Q: The target is an FDX-ACB domain-containing protein from Devosia: MRDYVDTLSEELIARYKLHLETFMVDLWSSAGMIEFRVGFALRSEHKLHGFTLKVGAEEAITPAERRAVIDAVFLEIEDQLDEAISSNLLELN

The starting binder is a nanobody: QVQLQESGGGLVQAGGSLRLSCAVSGITTDNYLVYWYRQAPGKQRELVATINSRNSPTYADSAKGRFTISRDNTKNTVYLQMDNLKPEDTAVYYCNAYYRKQHYWGQGTQVTVSS

In silico complex, binder last:
Amino acid sequence: MRDYVDTLSEELIARYKLHLETFMVDLWSSAGMIEFRVGFALRSEHKLHGFTLKVGAEEAITPAERRAVIDAVFLEIEDQLDEAISSNLLELN
Amino acid sequence: QVQLQESGGGLVQAGGSLRLSCAVSGITTDNYLVYWYRQAPGKQRELVATINSRNSPTYADSAKGRFTISRDNTKNTVYLQMDNLKPEDTAVYYCNAYYRKQHYWGQGTQVTVSS
């Protein structure tokens, strides 16, 4: 699970290198849940963005299911990044 | 409105091939995921293959080496090429798109593999 998260994190950092100052994803398991704790900051602002995504552990039993969950989490991260970048550009005008 | 339409199912002899299609309408970007699931009578639905927004696939063990998922973003269509089919592949196959925090399902297409 962690290896695939690291792979996608490296790809995301490279894709957003002109905009990202920092990026992190942390994983935590408890009470039948898997938590993805995400944080990032854009170079154009001094604000840390953060959010948590929770998935039931039963959704990630097989290796293929684990990758599918991670793909979905990273789709959400990219949506949040794109929204933050778009909003920041509007504010600079 | 997001809609998914599966096609390409049918009856095939063991060892044969089928190509399933999942046409996605109502999404104007490439920022969605597609999953293929299957469900045989009396069994739990199982994930068969995924393809992410960057065309990177993942396969369940039962599909590896026999099934190929691919994505044509110019047609907003995802394919599941199924080769060397076996009777145990008999199921209803569903596509699912994950887009903007929601899952969208097709109606399913029946695949029947005779011995």

Where do they meet?

A: On target helices that mix nonpolar residues, including Ala68, Ala72 and Leu75, with charged ones, including Glu11, Arg15, Asp71, Glu78, Asp79 and Asp82. The binder uses all three CDR loops and framework Leu47. Numbering is sequential along each chain, not by an antibody scheme. Every structure and effect here is computed rather than measured.

Q: Does the variant with methionine in place of the binder's Leu33 bind more tightly than the start, our first baseline?

A: No, predicted binding is far weaker. Leu33, in CDR1, rests against the target's Asp71, Ala72 and Leu75. Methionine yields no reliable pose, so a need for leucine's compact, branched shape is only an inference.

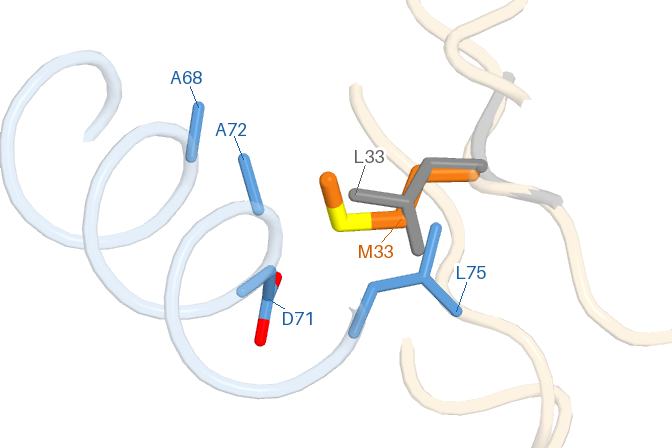
Methionine (orange) in place of Leu33 (gray), overlaid on the baseline pose, with target Asp71, Ala72 and Leu75 in blue. These views use one predicted model apiece and draw its polar contacts as dashes; the text goes by what most predictions agree on, which may be fewer bonds.

Q: Is the binder worse with arginine in place of Asn31?

A: No, it is predicted to bind better. This CDR1 asparagine only grazes the target. Arginine reaches target Leu75 and forms salt bridges with Glu78, Asp79 and Asp82, so a long, positive side chain seems to suit this acidic patch. Arg31 joins the baseline.

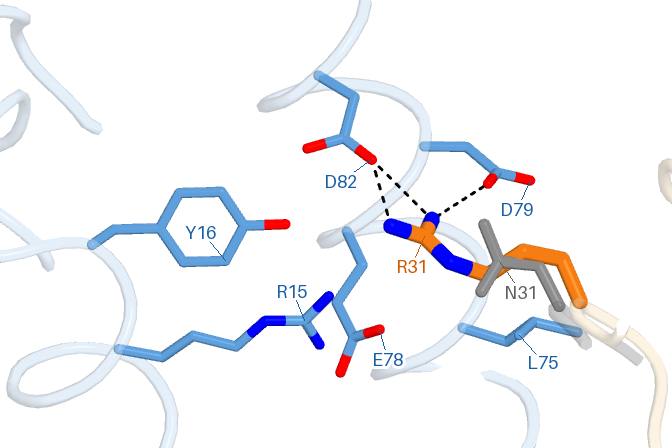
Arginine in place of Asn31, with target Leu75, Glu78, Asp79 and Asp82.

Q: Tell me if asparagine in place of Asp30, alanine in place of Val34 and glycine in place of Lys101 together compromise binding.

A: Yes, predicted binding is compromised. Binder positions 30 and 34 make no lasting contact either way. In CDR3, Gly101 keeps the backbone hydrogen bond to target Glu76 but loses lysine's packing there, and binder Arg31 leaves target Leu75. No single substitution can be blamed.

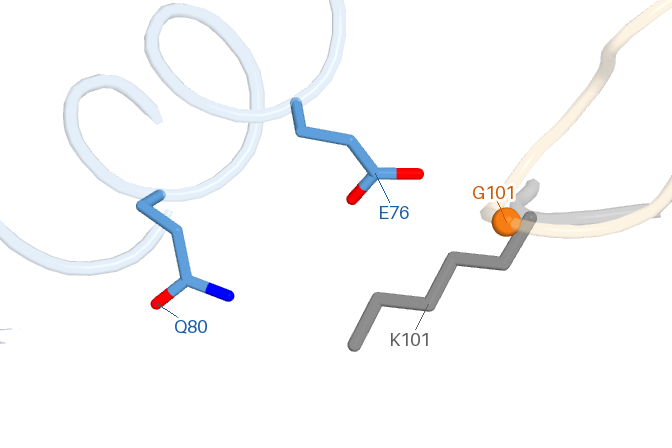
Glycine in place of Lys101, with target Glu76 and Gln80.

Q: Tighter or looser with lysine in place of Arg31?

A: Neither, really, in the prediction. Lysine keeps only the salt bridge to target Asp82, which suggests that positive charge matters more than arginine's extra contacts. Arg31 stays.

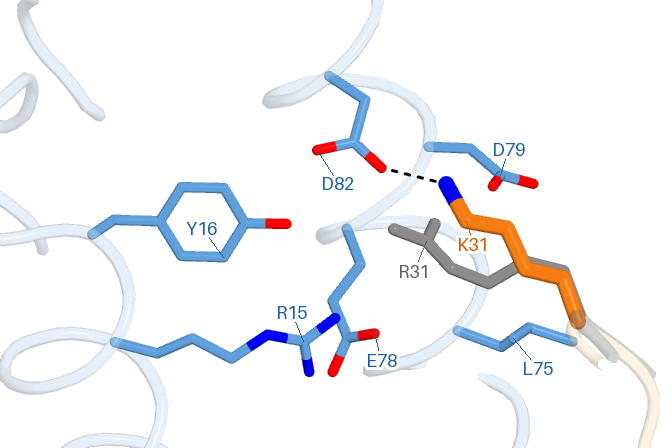
Lysine in place of Arg31, with target Leu75, Glu78, Asp79 and Asp82.

Q: Does glycine in place of Thr50 improve or worsen binding?

A: It improves predicted binding. This CDR2 threonine just brushes target Ala68 and Asp71. Glycine has no steady contact, but hydrogen bonds appear from binder Tyr35 to the target's Ala68 backbone and from the binder's Pro57 backbone to target Arg67. Removing bulk may let the surfaces settle together. Gly50 is kept.

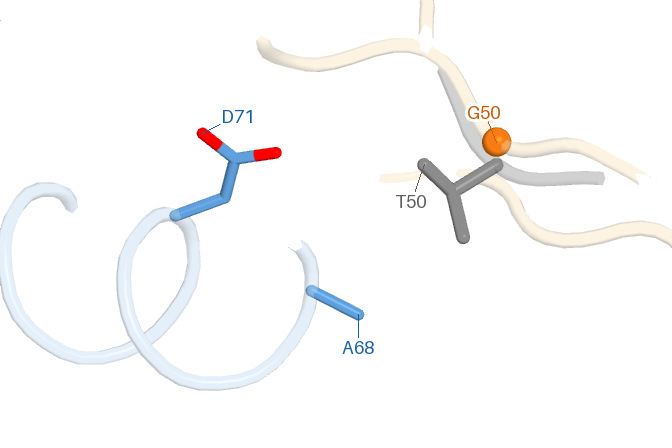
Glycine in place of Thr50, with target Ala68 and Asp71.

Q: Verdict on leucine in place of Arg31?

A: Strongly detrimental, as modelled. Leucine loses the salt bridges and only skims target Leu75, Glu78 and Asp82. Since lysine is tolerated, the missing charge is the likely cause.

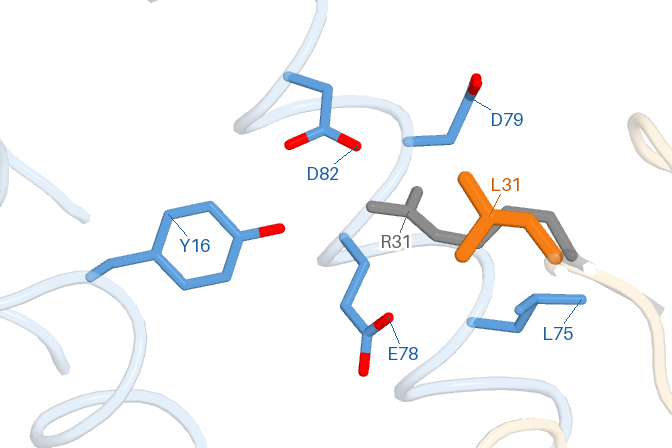
Leucine in place of Arg31, with target Leu75, Glu78, Asp79 and Asp82.

Q: Does the variant with tyrosine in place of Leu33 bind more tightly than the baseline?

A: No, computed binding is much weaker, and no dependable pose emerges. The ring may be too large for leucine's spot against target Asp71, Ala72 and Leu75. Together with methionine, this suggests that hydrophobic character alone is not enough.

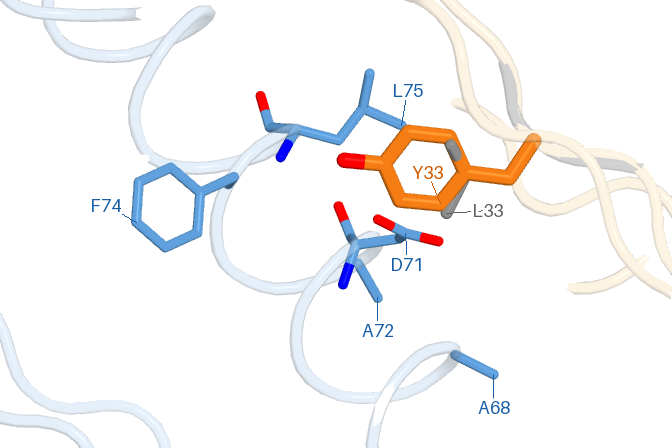
Tyrosine in place of Leu33, overlaid on the baseline pose, with target Asp71, Ala72 and Leu75.

Q: Is the binder worse with leucine in place of Tyr98?

A: Yes, it is predicted to bind worse. Both side chains at this CDR3 position lie against target Ala72 and Leu75, so the contacts don't explain the loss. The broad ring may cover them better.

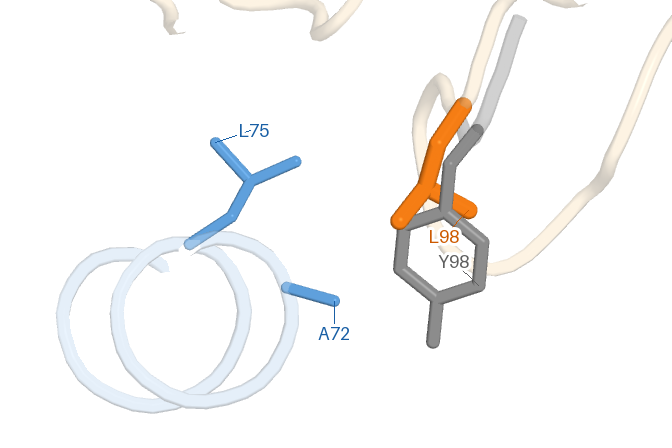
Leucine in place of Tyr98, with target Ala72 and Leu75.

Q: Tell me if tyrosine in place of Arg54 compromises binding.

A: It doesn't; it strengthens predicted binding. Arg54, in CDR2, pairs with target Glu78 but sits against the similarly charged Arg15. Tyrosine nestles among the target's Leu8, Glu11, Leu12, Arg15 and Glu78, hydrogen-bonding to the last, and binder Ser53 gains hydrogen bonds to target Arg15.

In exchange, binder Arg31 loses target Asp79 and nears Arg15, and hydrogen bonds to target Arg67 disappear. The broader packing probably outweighs these costs. Tyr54 joins the baseline.

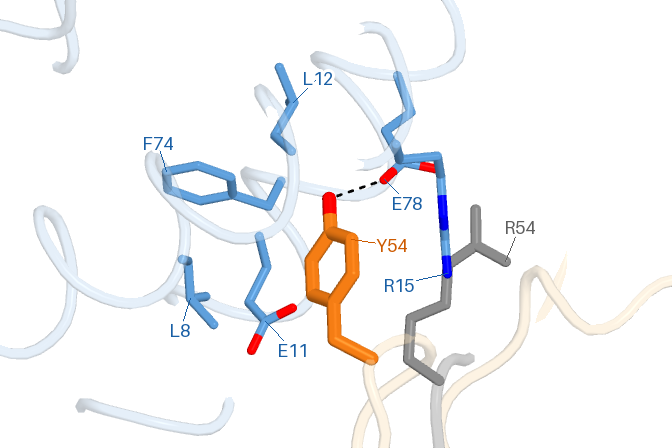
Tyrosine in place of Arg54, with target Leu8, Glu11, Leu12, Arg15 and Glu78.

Q: Tighter or looser with phenylalanine in place of Tyr35, leucine in place of Asn52 and lysine in place of Thr58?

A: Far looser in the prediction, with no trustworthy pose. Phenylalanine cannot make tyrosine's hydrogen bond to the target's Ala68 backbone, and leucine cannot make asparagine's to target Tyr4 and Asp71. Lysine would put positive charge where threonine meets target Ala64 and Arg67. Any of these could contribute.

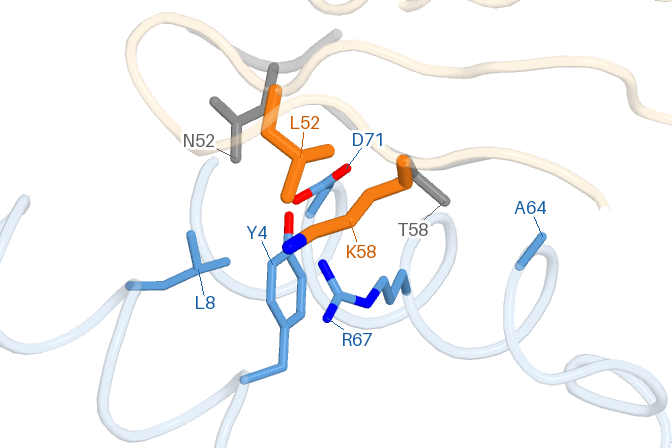
Lysine in place of Thr58 and leucine in place of Asn52, overlaid on the baseline pose, with target Tyr4, Ala64, Arg67 and Asp71.

Q: Does asparagine in place of Asp30, on its own, improve or worsen binding?

A: Neither; the prediction looks neutral. Aspartate hardly reaches target Arg15, and asparagine has no steady partner. Although the baseline has changed, this hints that the earlier loss involving Asn30 comes from Ala34, Gly101 or both. Asp30 stays.

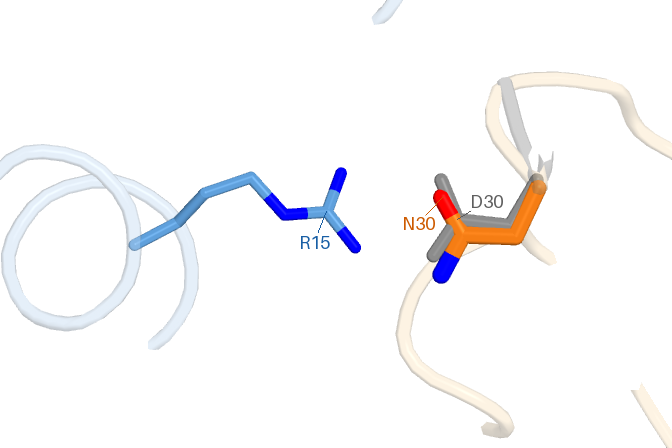
Asparagine in place of Asp30, with target Arg15.

Q: Verdict on leucine in place of Tyr35, lysine in place of Ser56 and lysine in place of Arg100?

A: Beneficial, as modelled. Lys56 forms a salt bridge with target Glu11, which serine only grazes, and Lys100 forms one with target Asp79, where arginine has no lasting contact. Leu35 gives up the hydrogen bond and most of the contact with target Ala68, and binder Leu33 loses its packing against target Leu75. The new charge pairs plausibly drive the gain, but no substitution is isolated. All three carry forward.

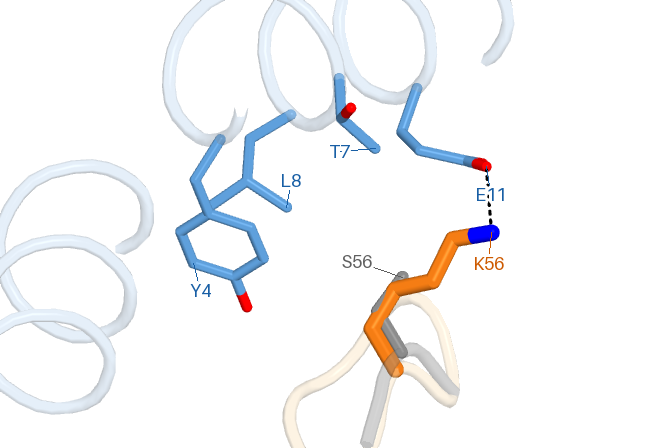
Lysine in place of Ser56, with target Tyr4, Thr7, Leu8 and Glu11.

Q: Does the variant with valine in place of Tyr54 bind more tightly?

A: No, predicted binding is weaker. Valine merely brushes target Arg15 and seems too short to replace the ring's packing. The binder also loses hydrogen bonds from Asn52 to target Tyr4 and from the Ser53 backbone to target Arg15. New contacts between binder Lys56 and target Tyr4 and Leu8 apparently don't compensate.

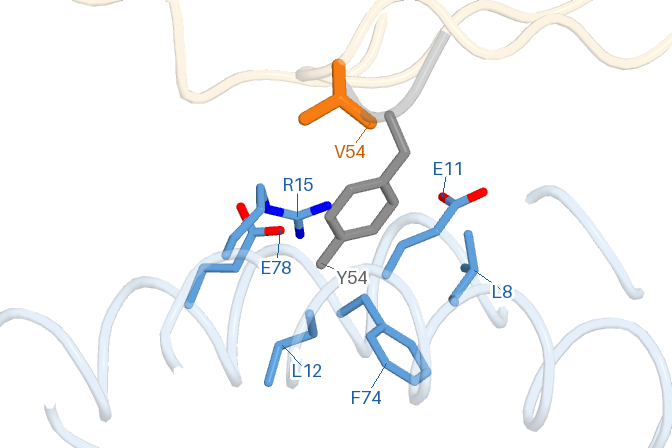
Valine in place of Tyr54, with target Leu8, Glu11, Leu12, Arg15 and Glu78.

Q: Is the binder worse with histidine in place of Tyr32?

A: Yes, it is predicted to bind far worse and cannot be placed with confidence. Tyr32 scarcely meets target Leu75, so contacts don't explain this. It may support the CDR1 shape that presents its neighbours Arg31 and Leu33.

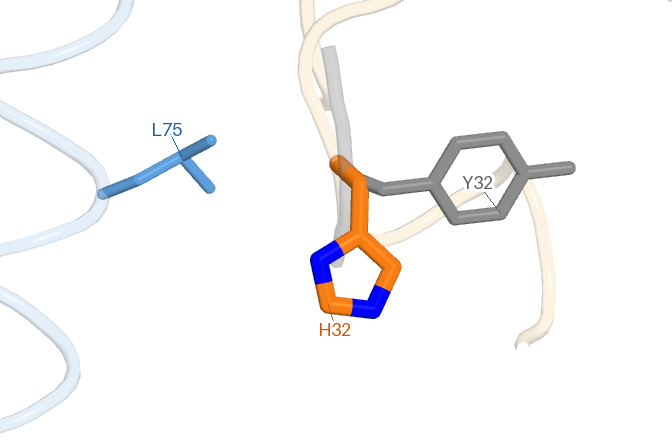
Histidine in place of Tyr32, overlaid on the baseline pose, with target Leu75.

Q: Tell me if arginine in place of Asn52, glycine in place of Ser53 and aspartate in place of Tyr59 compromise binding.

A: Yes, predicted binding is severely compromised. Arg52 trades hydrogen bonds to target Tyr4 and Asp71 for salt bridges with Glu11, Asp71 and Glu78. Gly53 loses serine's bonds to target Arg15, and Asp59 loses a faint contact with target Ala64. The pose shifts, taking binder Tyr54 off target Leu8 and Glu11, and binder Arg31 off target Arg15. Extra salt bridges seem unable to rescue a disturbed fit, though the responsible substitution is unclear.

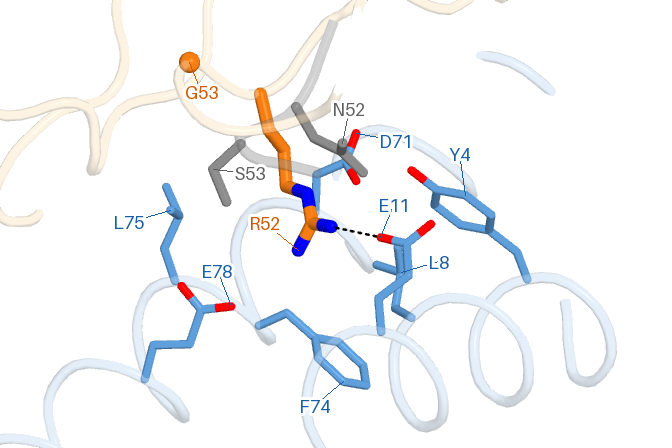
Arginine in place of Asn52 and glycine in place of Ser53, with target Tyr4, Glu11, Asp71 and Glu78.

Q: Tighter or looser with tryptophan in place of Pro57?

A: Much looser, by prediction. Neither residue steadily touches the target, yet binder Arg31 loses its packing against target Arg15, and binder Ser53 loses a hydrogen bond to it. The effect looks indirect: proline's rigidity may hold CDR2 in shape.

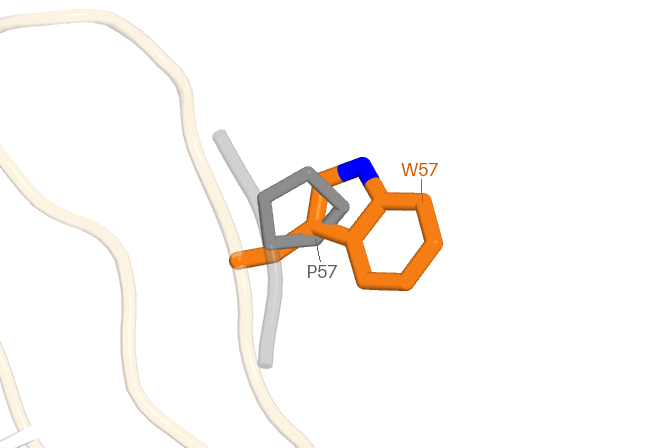
Tryptophan in place of Pro57, with no target residue near enough to draw.

Q: Which design comes out best overall?

A: The one carrying Arg31, Leu35, Gly50, Tyr54, Lys56 and Lys100. Its interface is confidently modelled, and it is predicted to bind far better than the start: QVQLQESGGGLVQAGGSLRLSCAVSGITTDRYLVLWYRQAPGKQRELVAGINSYNKPTYADSAKGRFTISRDNTKNTVYLQMDNLKPEDTAVYYCNAYYKKQHYWGQGTQVTVSS

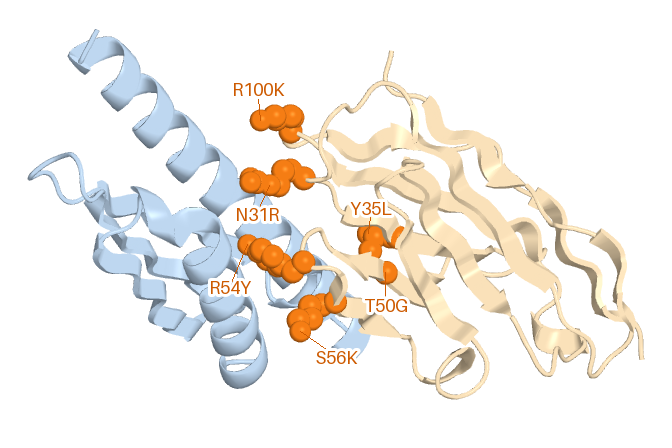
The final complex, with the target pale blue, the binder pale orange and side chains that differ from the start as orange spheres.

Q: What does this target want from a binder?

A: The predictions favor positive side chains facing its acidic residues: arginine or lysine at binder position 31, near target Asp82, and possibly Lys56 and Lys100 opposite target Glu11 and Asp79, though those two are supported only as a group with Leu35.

They also favor well-fitted packing: binder Leu33 against target Asp71 and Ala72, binder Tyr98 over target Ala72 and Leu75, and binder Tyr54 among target Leu8, Leu12 and Arg15. In the binder's CDR2, glycine suits position 50, and the hydrogen-bonding Asn52 and Ser53 look worth keeping, on evidence from combined substitutions only.

In the binder, they argue against leucine at 31, methionine or tyrosine at 33, smaller aliphatic residues at 54 or 98, and casually replacing Tyr32 or Pro57, which seem to matter despite hardly touching the target.